The target was a STAS/SEC14 domain-containing protein from Flavobacteriaceae.

Target sequence: MNLPTNSPNKNIALPFVTLSFYNNYFIGIFKEGELVTIEKSNLISSYALDFFKDKPFVYISNRVNSYAVNPEIYPDMLGISNLAGFAVVSKNAMALKNAKFEKMFFKKPFETFNTIDEAIVWTDTLIKEHISNKAI

Starting minibinder: MTREEFERYYEQAERLLEAYKELGGEGIEAVMRLVHHLAILAQYAYPLEPGRPLPELSEEELRELKAEYERSAAAIEAAIERLRRR

Computed backbone of the complex, before any changes:
């Protein structure tokens, strides 16, 4: 069993999702059978913006449960300037296969992984690239 | 839902979304609804864990899920047709 390499800086438990915040990423775990609505997405985004302020960050969707996403959430999410990327983590091959359709239309870096550790490594790469792209 | 039946839906979605993307299509509501309903149908063809209970679906509920998928697919086909006529 893998143990976390660090503890989260902040945890938020909402009725439909748990959020764990770290230095440059946060992890969301939605409950089984949820529908991610624009109201739920906006609430999550407000917590993320409050925590990260102007610092670049990555969202990691840890898909241990089955849930659905309302497509109305993506325009507002993509408008968050310091959201550097979106990672999907699942051990279910079909879930990862379906996530590729989300990737096809996502206008920011979007990748899939089998483990949280792989997603965290990718986060480091994206944050470095994001900072470099803003440097002069 | 059988795996064979689901695979036909998956292949259709792949063809439609690839064509739509190549024509410059964006992630419209119909695309996300297609992906959403495909993901639900996949749970009944490919359960995440053996023996994990899923909500039981009546024949009517399954029919409605398939109909929602098909409505979204038709909307994407219409969007493709509009892009091809420009």
């Amino acid at each position: 069993m893998n143990l976390p390499t660090n503890s989260p800086n902040k945890n938020i438990a909402l009725p439909f999702v748990t959020l764990s915040f770290y230095n440059n990423y946060f992890i969301g775990i939605f409950k089984e059978g949820e529908l991610v609505t624009i109201e739920k997405s906006n609430l999550i985004s407000s917590y993320a913006l409050d925590f990260f302020k102007d610092k670049p960050f990555v969202y990691i969707s840890n898909r241990v449960n089955s849930y659905a996403v309302n497509p109305e959430i993506y325009p507002d999410m993509l408008g968050i300037s310091n959201l550097a990327g979106f990672a999907v983590v699942s051990k279910n091959a079909m879930a990862l296969k379906n996530a590729k359709f989300e990737k096809m239309f996502f206008k920011k870096p979007f990748e899939t992984f089998n483990t949280i550790d792989e997603a965290i490594v990718w986060t480091d790469t994206l944050i470095k690239e994001h900072i470099s792209n803003k440097a002069i | 839902m059988t795996r064979e039946e689901f695979e036909r839906y998956y292949e259709q979605a792949e063809r439609l979304l690839e064509a739509y993307k190549e024509l410059g299509g964006e992630g419209i509501e119909a695309v996300m609804r297609l992906v959403h309903h495909l993901a639900i149908l996949a749970q009944y063809a490919y359960p995440l864990e053996p023996g994990r209970p899923l909500p039981e679906l009546s024949e009517e509920e399954l029919r409605e899920l398939k109909a929602e998928y098909e409505r979204s697919a038709a909307a994407i086909e219409a969007a493709i047709e509009r892009l091809r006529r420009r």

Every structure was computed rather than measured, as was every verdict on whether an edit helped, hurt or preserved binding.

The first variant made the binder edits F6I, Y10M and A42V. F6 had rested on target M94, and A42 had grazed target M94 and N98. Y10 had lain against target K97, N98 and F101, hydrogen-bonding to the K97 backbone. The predicted effect was that binding got weaker. V42 reached M94, but I6 had no steady partner, and M10 gave up N98 and the hydrogen bond. Shrinking two aromatics may have cost more than the valine returned.

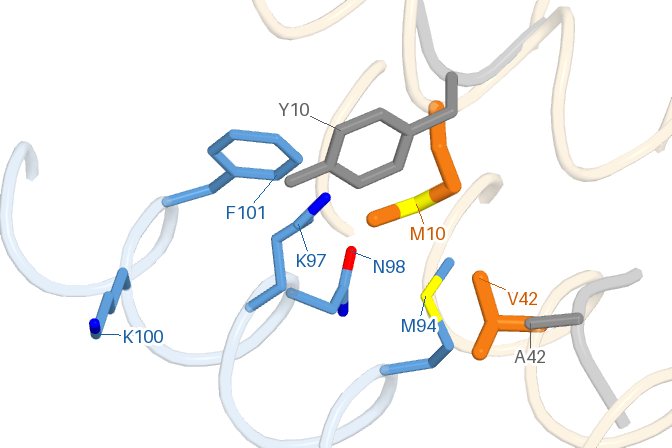
Y10M and A42V near target M94, K97, N98 and F101, with old side chains gray, new ones orange and target residues blue. Here and below, any dashes link polar atoms that lie close in one sampled model; the text goes by what most predictions agree on, which may be fewer bonds.

Back on the starting design, we come to Y10E, V31A and A42Q. Y10 and A42 sat as before, while V31 touched target F105. Predicted binding went up sharply, and this became the best design so far, with all three edits carried forward. The pose shifted: E10 and binder E14 both formed salt bridges with target K97, Q42 hydrogen-bonded to target N98, and A31 still met F105. Those polar pairings plausibly helped, though no edit could be credited alone.

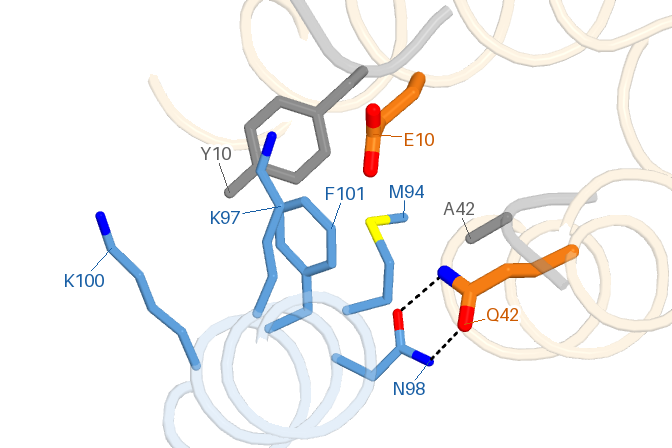
Y10E and A42Q near target M94, K97, N98 and F101.

On that new base came L23G, A39S and L48E. L23 had no regular target contact, A39 sat against target A68, and L48, in a binder loop, touched target S66. Where these edits were made, modelled affinity fell steeply. S39 only brushed the target and E48 came away from it, so two nonpolar contacts had faded. Glycine may also have loosened the first helix.

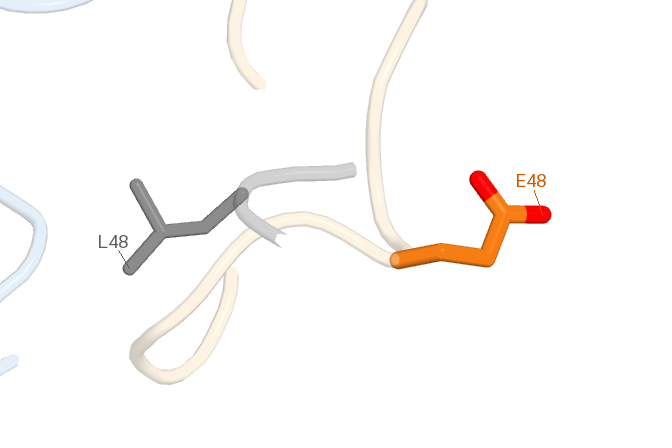
L48E, with the old binder laid onto the new pose and no target residue near enough to draw.

The next variant combined M32L, A39P and L48E. Binder M32 had spanned target P71, E72, P75 and F105, with A39 on target A68 and L48 on target S66. As I read the prediction, this was a large loss for binding. The pose moved, L32 missed P75, P39 met target N98 instead of A68, and E48 again found no partner. Proline lacks a backbone amide hydrogen and may have distorted the second helix.

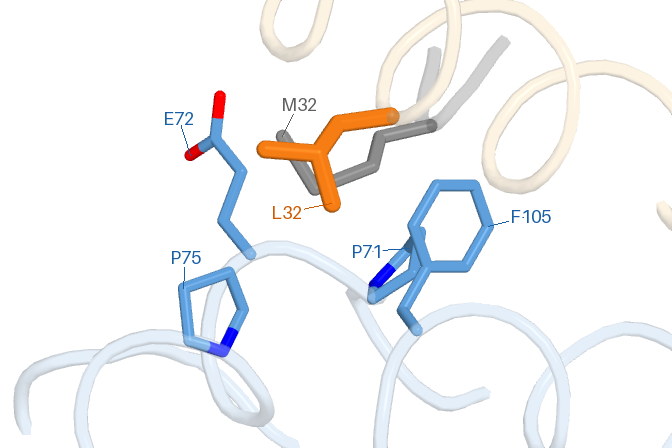
M32L near target P71, E72, P75 and F105.

Then came L17V, L38I and L48M. Binder L17 and L38 had both touched target F101, L17 also met target M104, and L48 lay on target S66. The predicted effect was much weaker binding. M48 kept S66, but V17 lost F101 and I38 only skimmed it. Side chains that branch close to the backbone may have covered that ring less well than leucine.

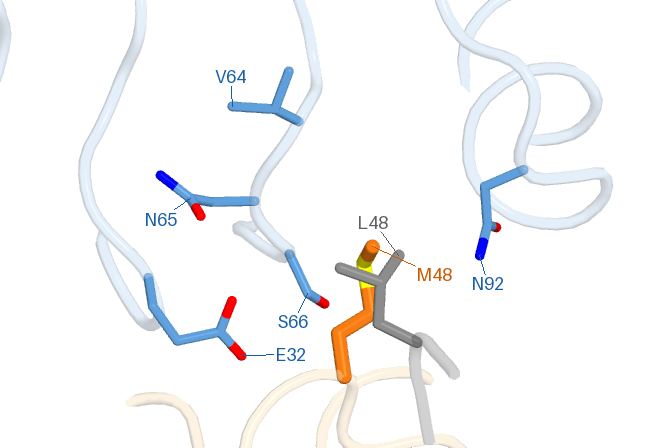
L48M near target E32, N65, S66 and N92.

Another variant carried L17I, K21E and H36N. L17 had bridged target F101 and M104, K21 had grazed M104, and H36 had lain against target L35, N70 and P71. Binding was predicted to go down. E21 settled against M104 and binder A13 reached F101, but N36 lost target L35 and I17 lost F101. As with valine, a residue at 17 branching near the backbone seemed a poor fit for that ring.

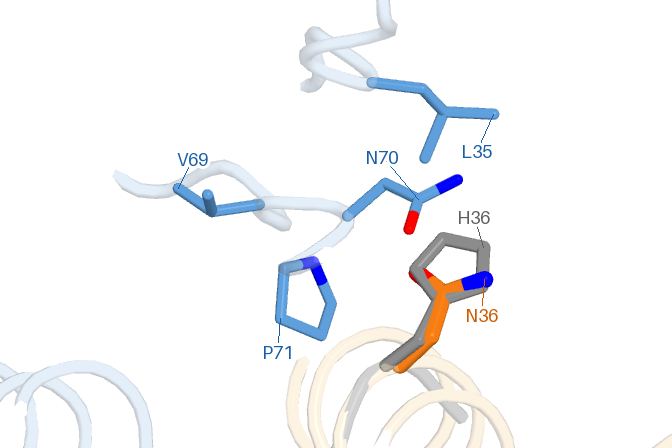
H36N near target L35, N70 and P71.

Next were E14M, L17K and Q43T. E14 had paired with target K97 and touched target F101, L17 had covered F101 and target M104, and Q43 had leaned on target Y67. With these edits, computed affinity dropped a long way. The binder could not be placed reliably, so there were no new contacts to read. Putting a charge against a nonpolar patch was one plausible cause.

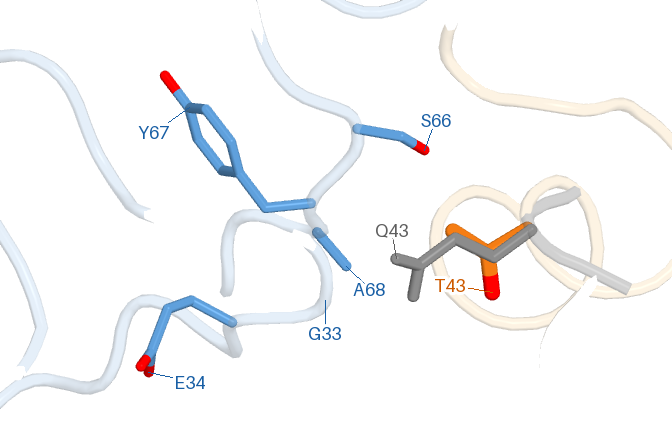
Q43T near target S66, Y67 and A68, with the variant laid onto the earlier design's pose.

Now consider M32Y, H36E and L38V. M32 had stretched from target P71, E72 and P75 to F105, H36 had met target L35, N70 and P71, and L38 had touched target F101. The way I saw it, the set was a non-event for predicted binding, and it was not kept. Y32 lost P75, V38 barely reached F101, and E36 let go of P71 but hydrogen-bonded to N70. Gains may have offset losses, and close contact from position 38 appeared dispensable here.

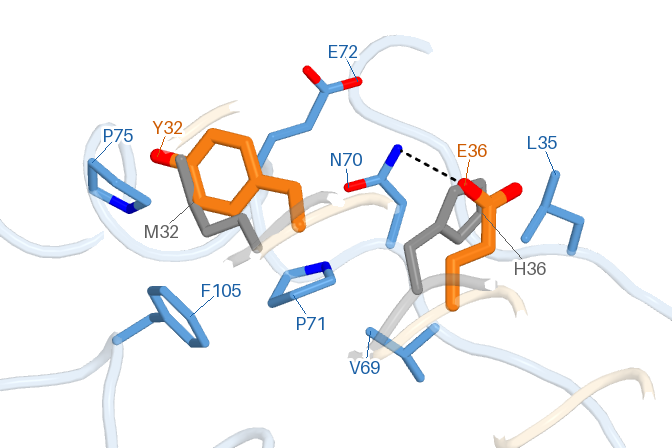
M32Y and H36E near target L35, N70, P71, E72, P75 and F105.

The following variant made M32L, I40E and L48S. M32 had filled the patch around target P71 and P75, I40 had brushed target L35 and A68, and L48 had touched target S66. The expected effect was that binding got far weaker. L32 again fell short of P75, E40 held nothing, S48 made only glancing contact, and binder A39 left A68. Polar replacements at 40 and 48 probably thinned the nonpolar contact along this edge.

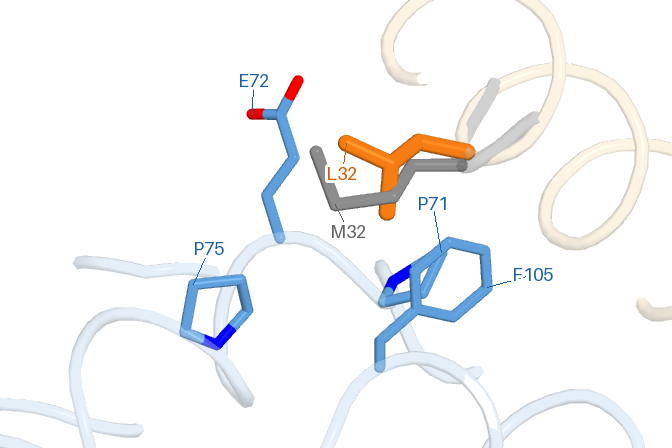
M32L near target P71, E72, P75 and F105.

Then we have A31G, H36D and R52T. A31 had touched target F105, H36 had sat by target L35, N70 and P71, and R52 had formed a salt bridge with target E32. Modelled binding went down heavily, and no trustworthy pose emerged. Threonine could not supply that charge pair, and glycine and aspartate both favor helices poorly, so several causes were possible.

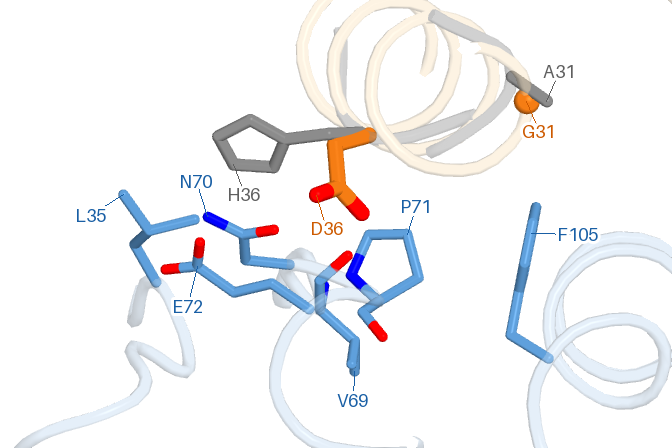
H36D and A31G near target L35, N70, P71 and F105, with the variant laid onto the earlier design's pose.

Next came E10Y, H36R and Q43A. E10 had paired with target K97, H36 had touched target L35, N70 and P71, and Q43 had rested on target Y67. Here the binder's predicted affinity slipped. The restored tyrosine covered target M94, K97 and F101, but both salt bridges to K97 vanished, R36 kept only P71, and A43 no longer reached Y67. The reduced coverage at 36 and 43 may have outweighed anything the ring offered.

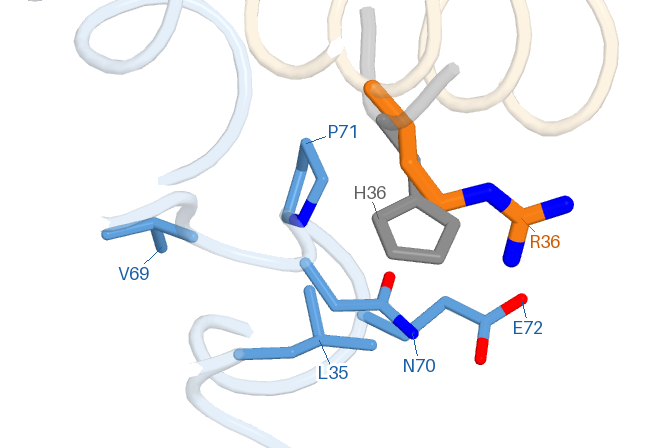
H36R near target L35, N70 and P71.

Another combination was M32L, Q43D and R52L. M32 had covered target P71, E72, P75 and F105, Q43 had met target Y67, and R52 had paired with target E32. By the computation, this was a major loss for binding. The binder's position was too uncertain to give contacts. Leucine at 32 had now appeared in three poor variants and removal of R52 in two, suggestive patterns although neither edit was isolated.

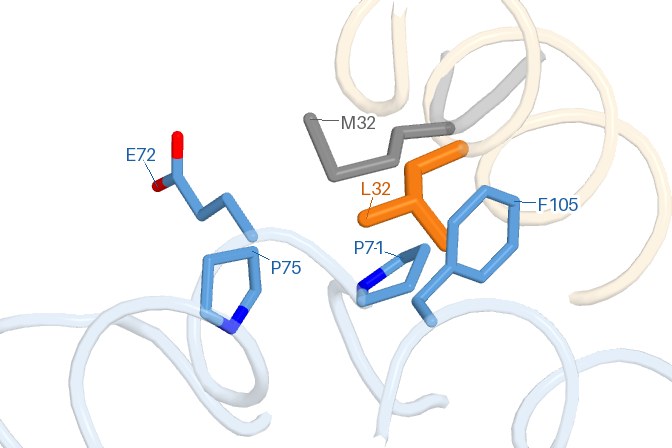
M32L near target P71, E72, P75 and F105, with the variant laid onto the earlier design's pose.

We move to E14K, H36Q and L48V. E14 had engaged target K97 and F101, H36 had lain on target L35, N70 and P71, and L48 had touched target S66. The computed result was much weaker binding, without a dependable pose. The charge reversal would have put a lysine near K97, so repulsion was a reasonable suspect.

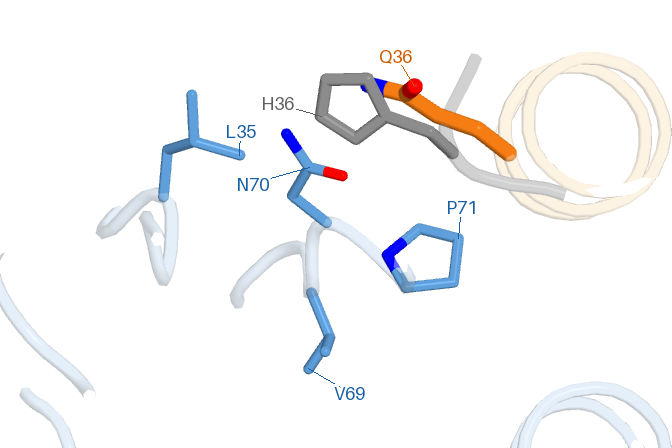
H36Q near target L35, N70 and P71.

Then came E14Q, M32D and I40W. E14 had made its salt bridge to target K97, M32 had sat among target P71, E72, P75 and F105, and I40 had skimmed target L35 and A68. Predicted binding went far down, and the complex remained unresolved. Aspartate at 32 would have set a negative charge on a mostly nonpolar patch beside E72, which may have been costly.

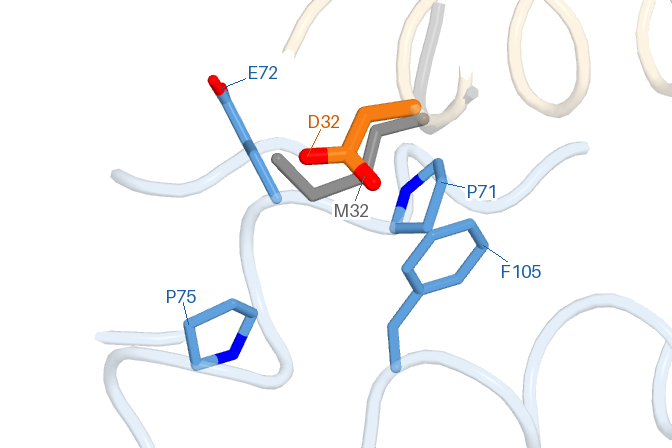
M32D near target P71, E72, P75 and F105, with the variant laid onto the earlier design's pose.

The next edits were I28S, V35I and L48P. I28 had touched target F105, binder V35 had nestled among target P71, F101 and F105, and L48 had met target S66. Where these were made, computed affinity declined. I35 kept all three partners, but S28 hardly reached F105, P48 moved to target E32, and binder L38 lost F101. Thinner cover over the two phenylalanines might have contributed.

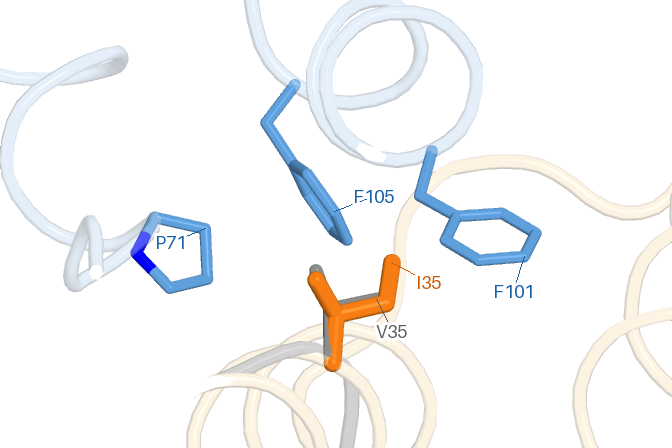
V35I near target P71, F101 and F105.

Now take E14V, A31I and Q42F. E14 had touched target K97 and F101, A31 had faced target F105, and Q42 had hydrogen-bonded to target N98. As I read it, the predicted loss for binding was large. No convincing arrangement of the pair was found. Phenylalanine could not make the N98 hydrogen bond, and the added bulk at 31 and 42 may have crowded the interface.

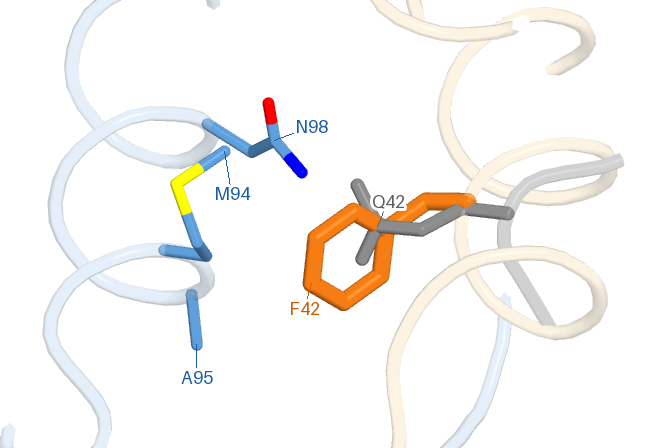
Q42F near target M94, A95 and N98.

Another variant introduced F6L, M32F and I40F. F6 by now had no lasting target contact, M32 lay on target P71, E72, P75 and F105, and I40 just reached target L35 and A68. The predicted effect was far weaker binding. F32 kept all four partners and F40 pressed on both of its own, yet binder H36 lost target N70 and P71, and the bridge from binder E14 to target K97 disappeared. The two rings may have displaced the histidine between them.

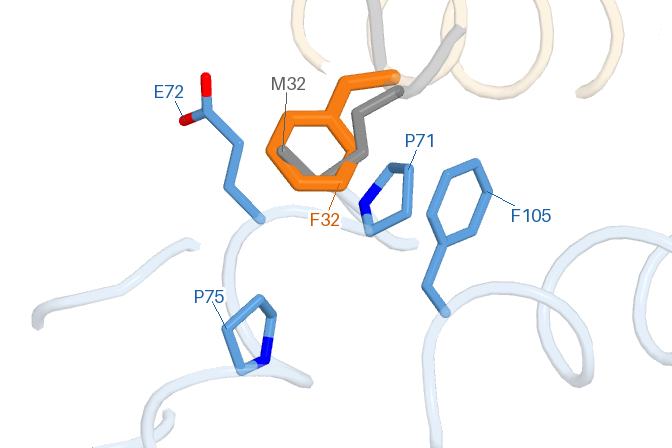
M32F near target P71, E72, P75 and F105.

Then came E10W, I28E and Q43I. E10 had formed a salt bridge with target K97, I28 had touched target F105, and Q43 had leaned on target Y67. Predicted binding went up, and these edits were kept in a new best design so far. W10 spread across target M94, K97, N98 and F101, while E28 retained F105 and I43 retained Y67. Both salt bridges to K97 were gone, so they were evidently not essential. The broad indole may have more than replaced them, though its share could not be separated from the other edits.

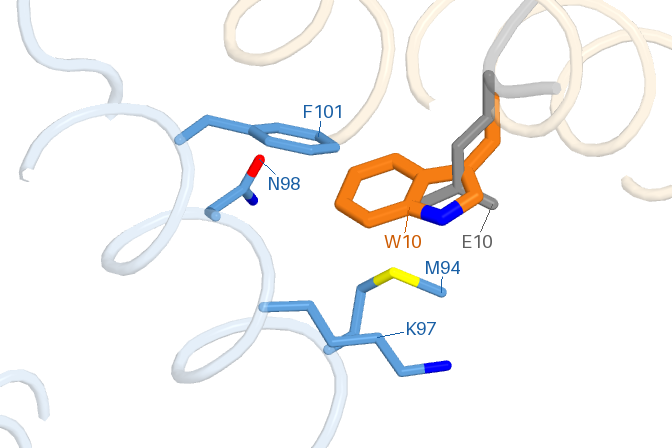
E10W near target M94, K97, N98 and F101.

That variant was the best overall, with a confidently modelled interface and far stronger predicted binding than the start. Its net edits were Y10W, I28E, V31A, A42Q and Q43I.

Final sequence: MTREEFERYWEQAERLLEAYKELGGEGEEAAMRLVHHLAILQIYAYPLEPGRPLPELSEEELRELKAEYERSAAAIEAAIERLRRR

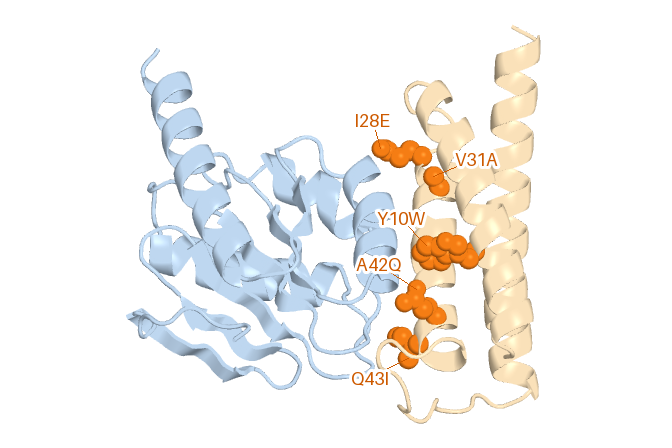
The final complex, with the target pale blue, the binder pale orange and side chains that differ from the start as orange spheres.

So what did this target want? With the caution that edits always came in groups, the predictions favored largely nonpolar cover over target F101, M104 and F105 and the neighboring P71 and P75. Binder L17, V35 and L38 supplied much of it, with a small alanine at 31 and a long, flexible methionine at 32. They favored tryptophan at binder position 10, across target M94 to F101, although glutamate paired with target K97 also served.

Around that core, they favored binder Q42 hydrogen-bonding to target N98, R52 pairing with target E32, and H36 beside target N70 and P71. Nonpolar residues at binder positions 39, 40, 43 and 48 lined the target's loops, and glutamate stayed at 14. The predictions disfavored variants that replaced L17, L48 or R52, put leucine or aspartate at 32, placed lysine at 14 or large rings at 40 or 42, or brought glycine or proline into the helices.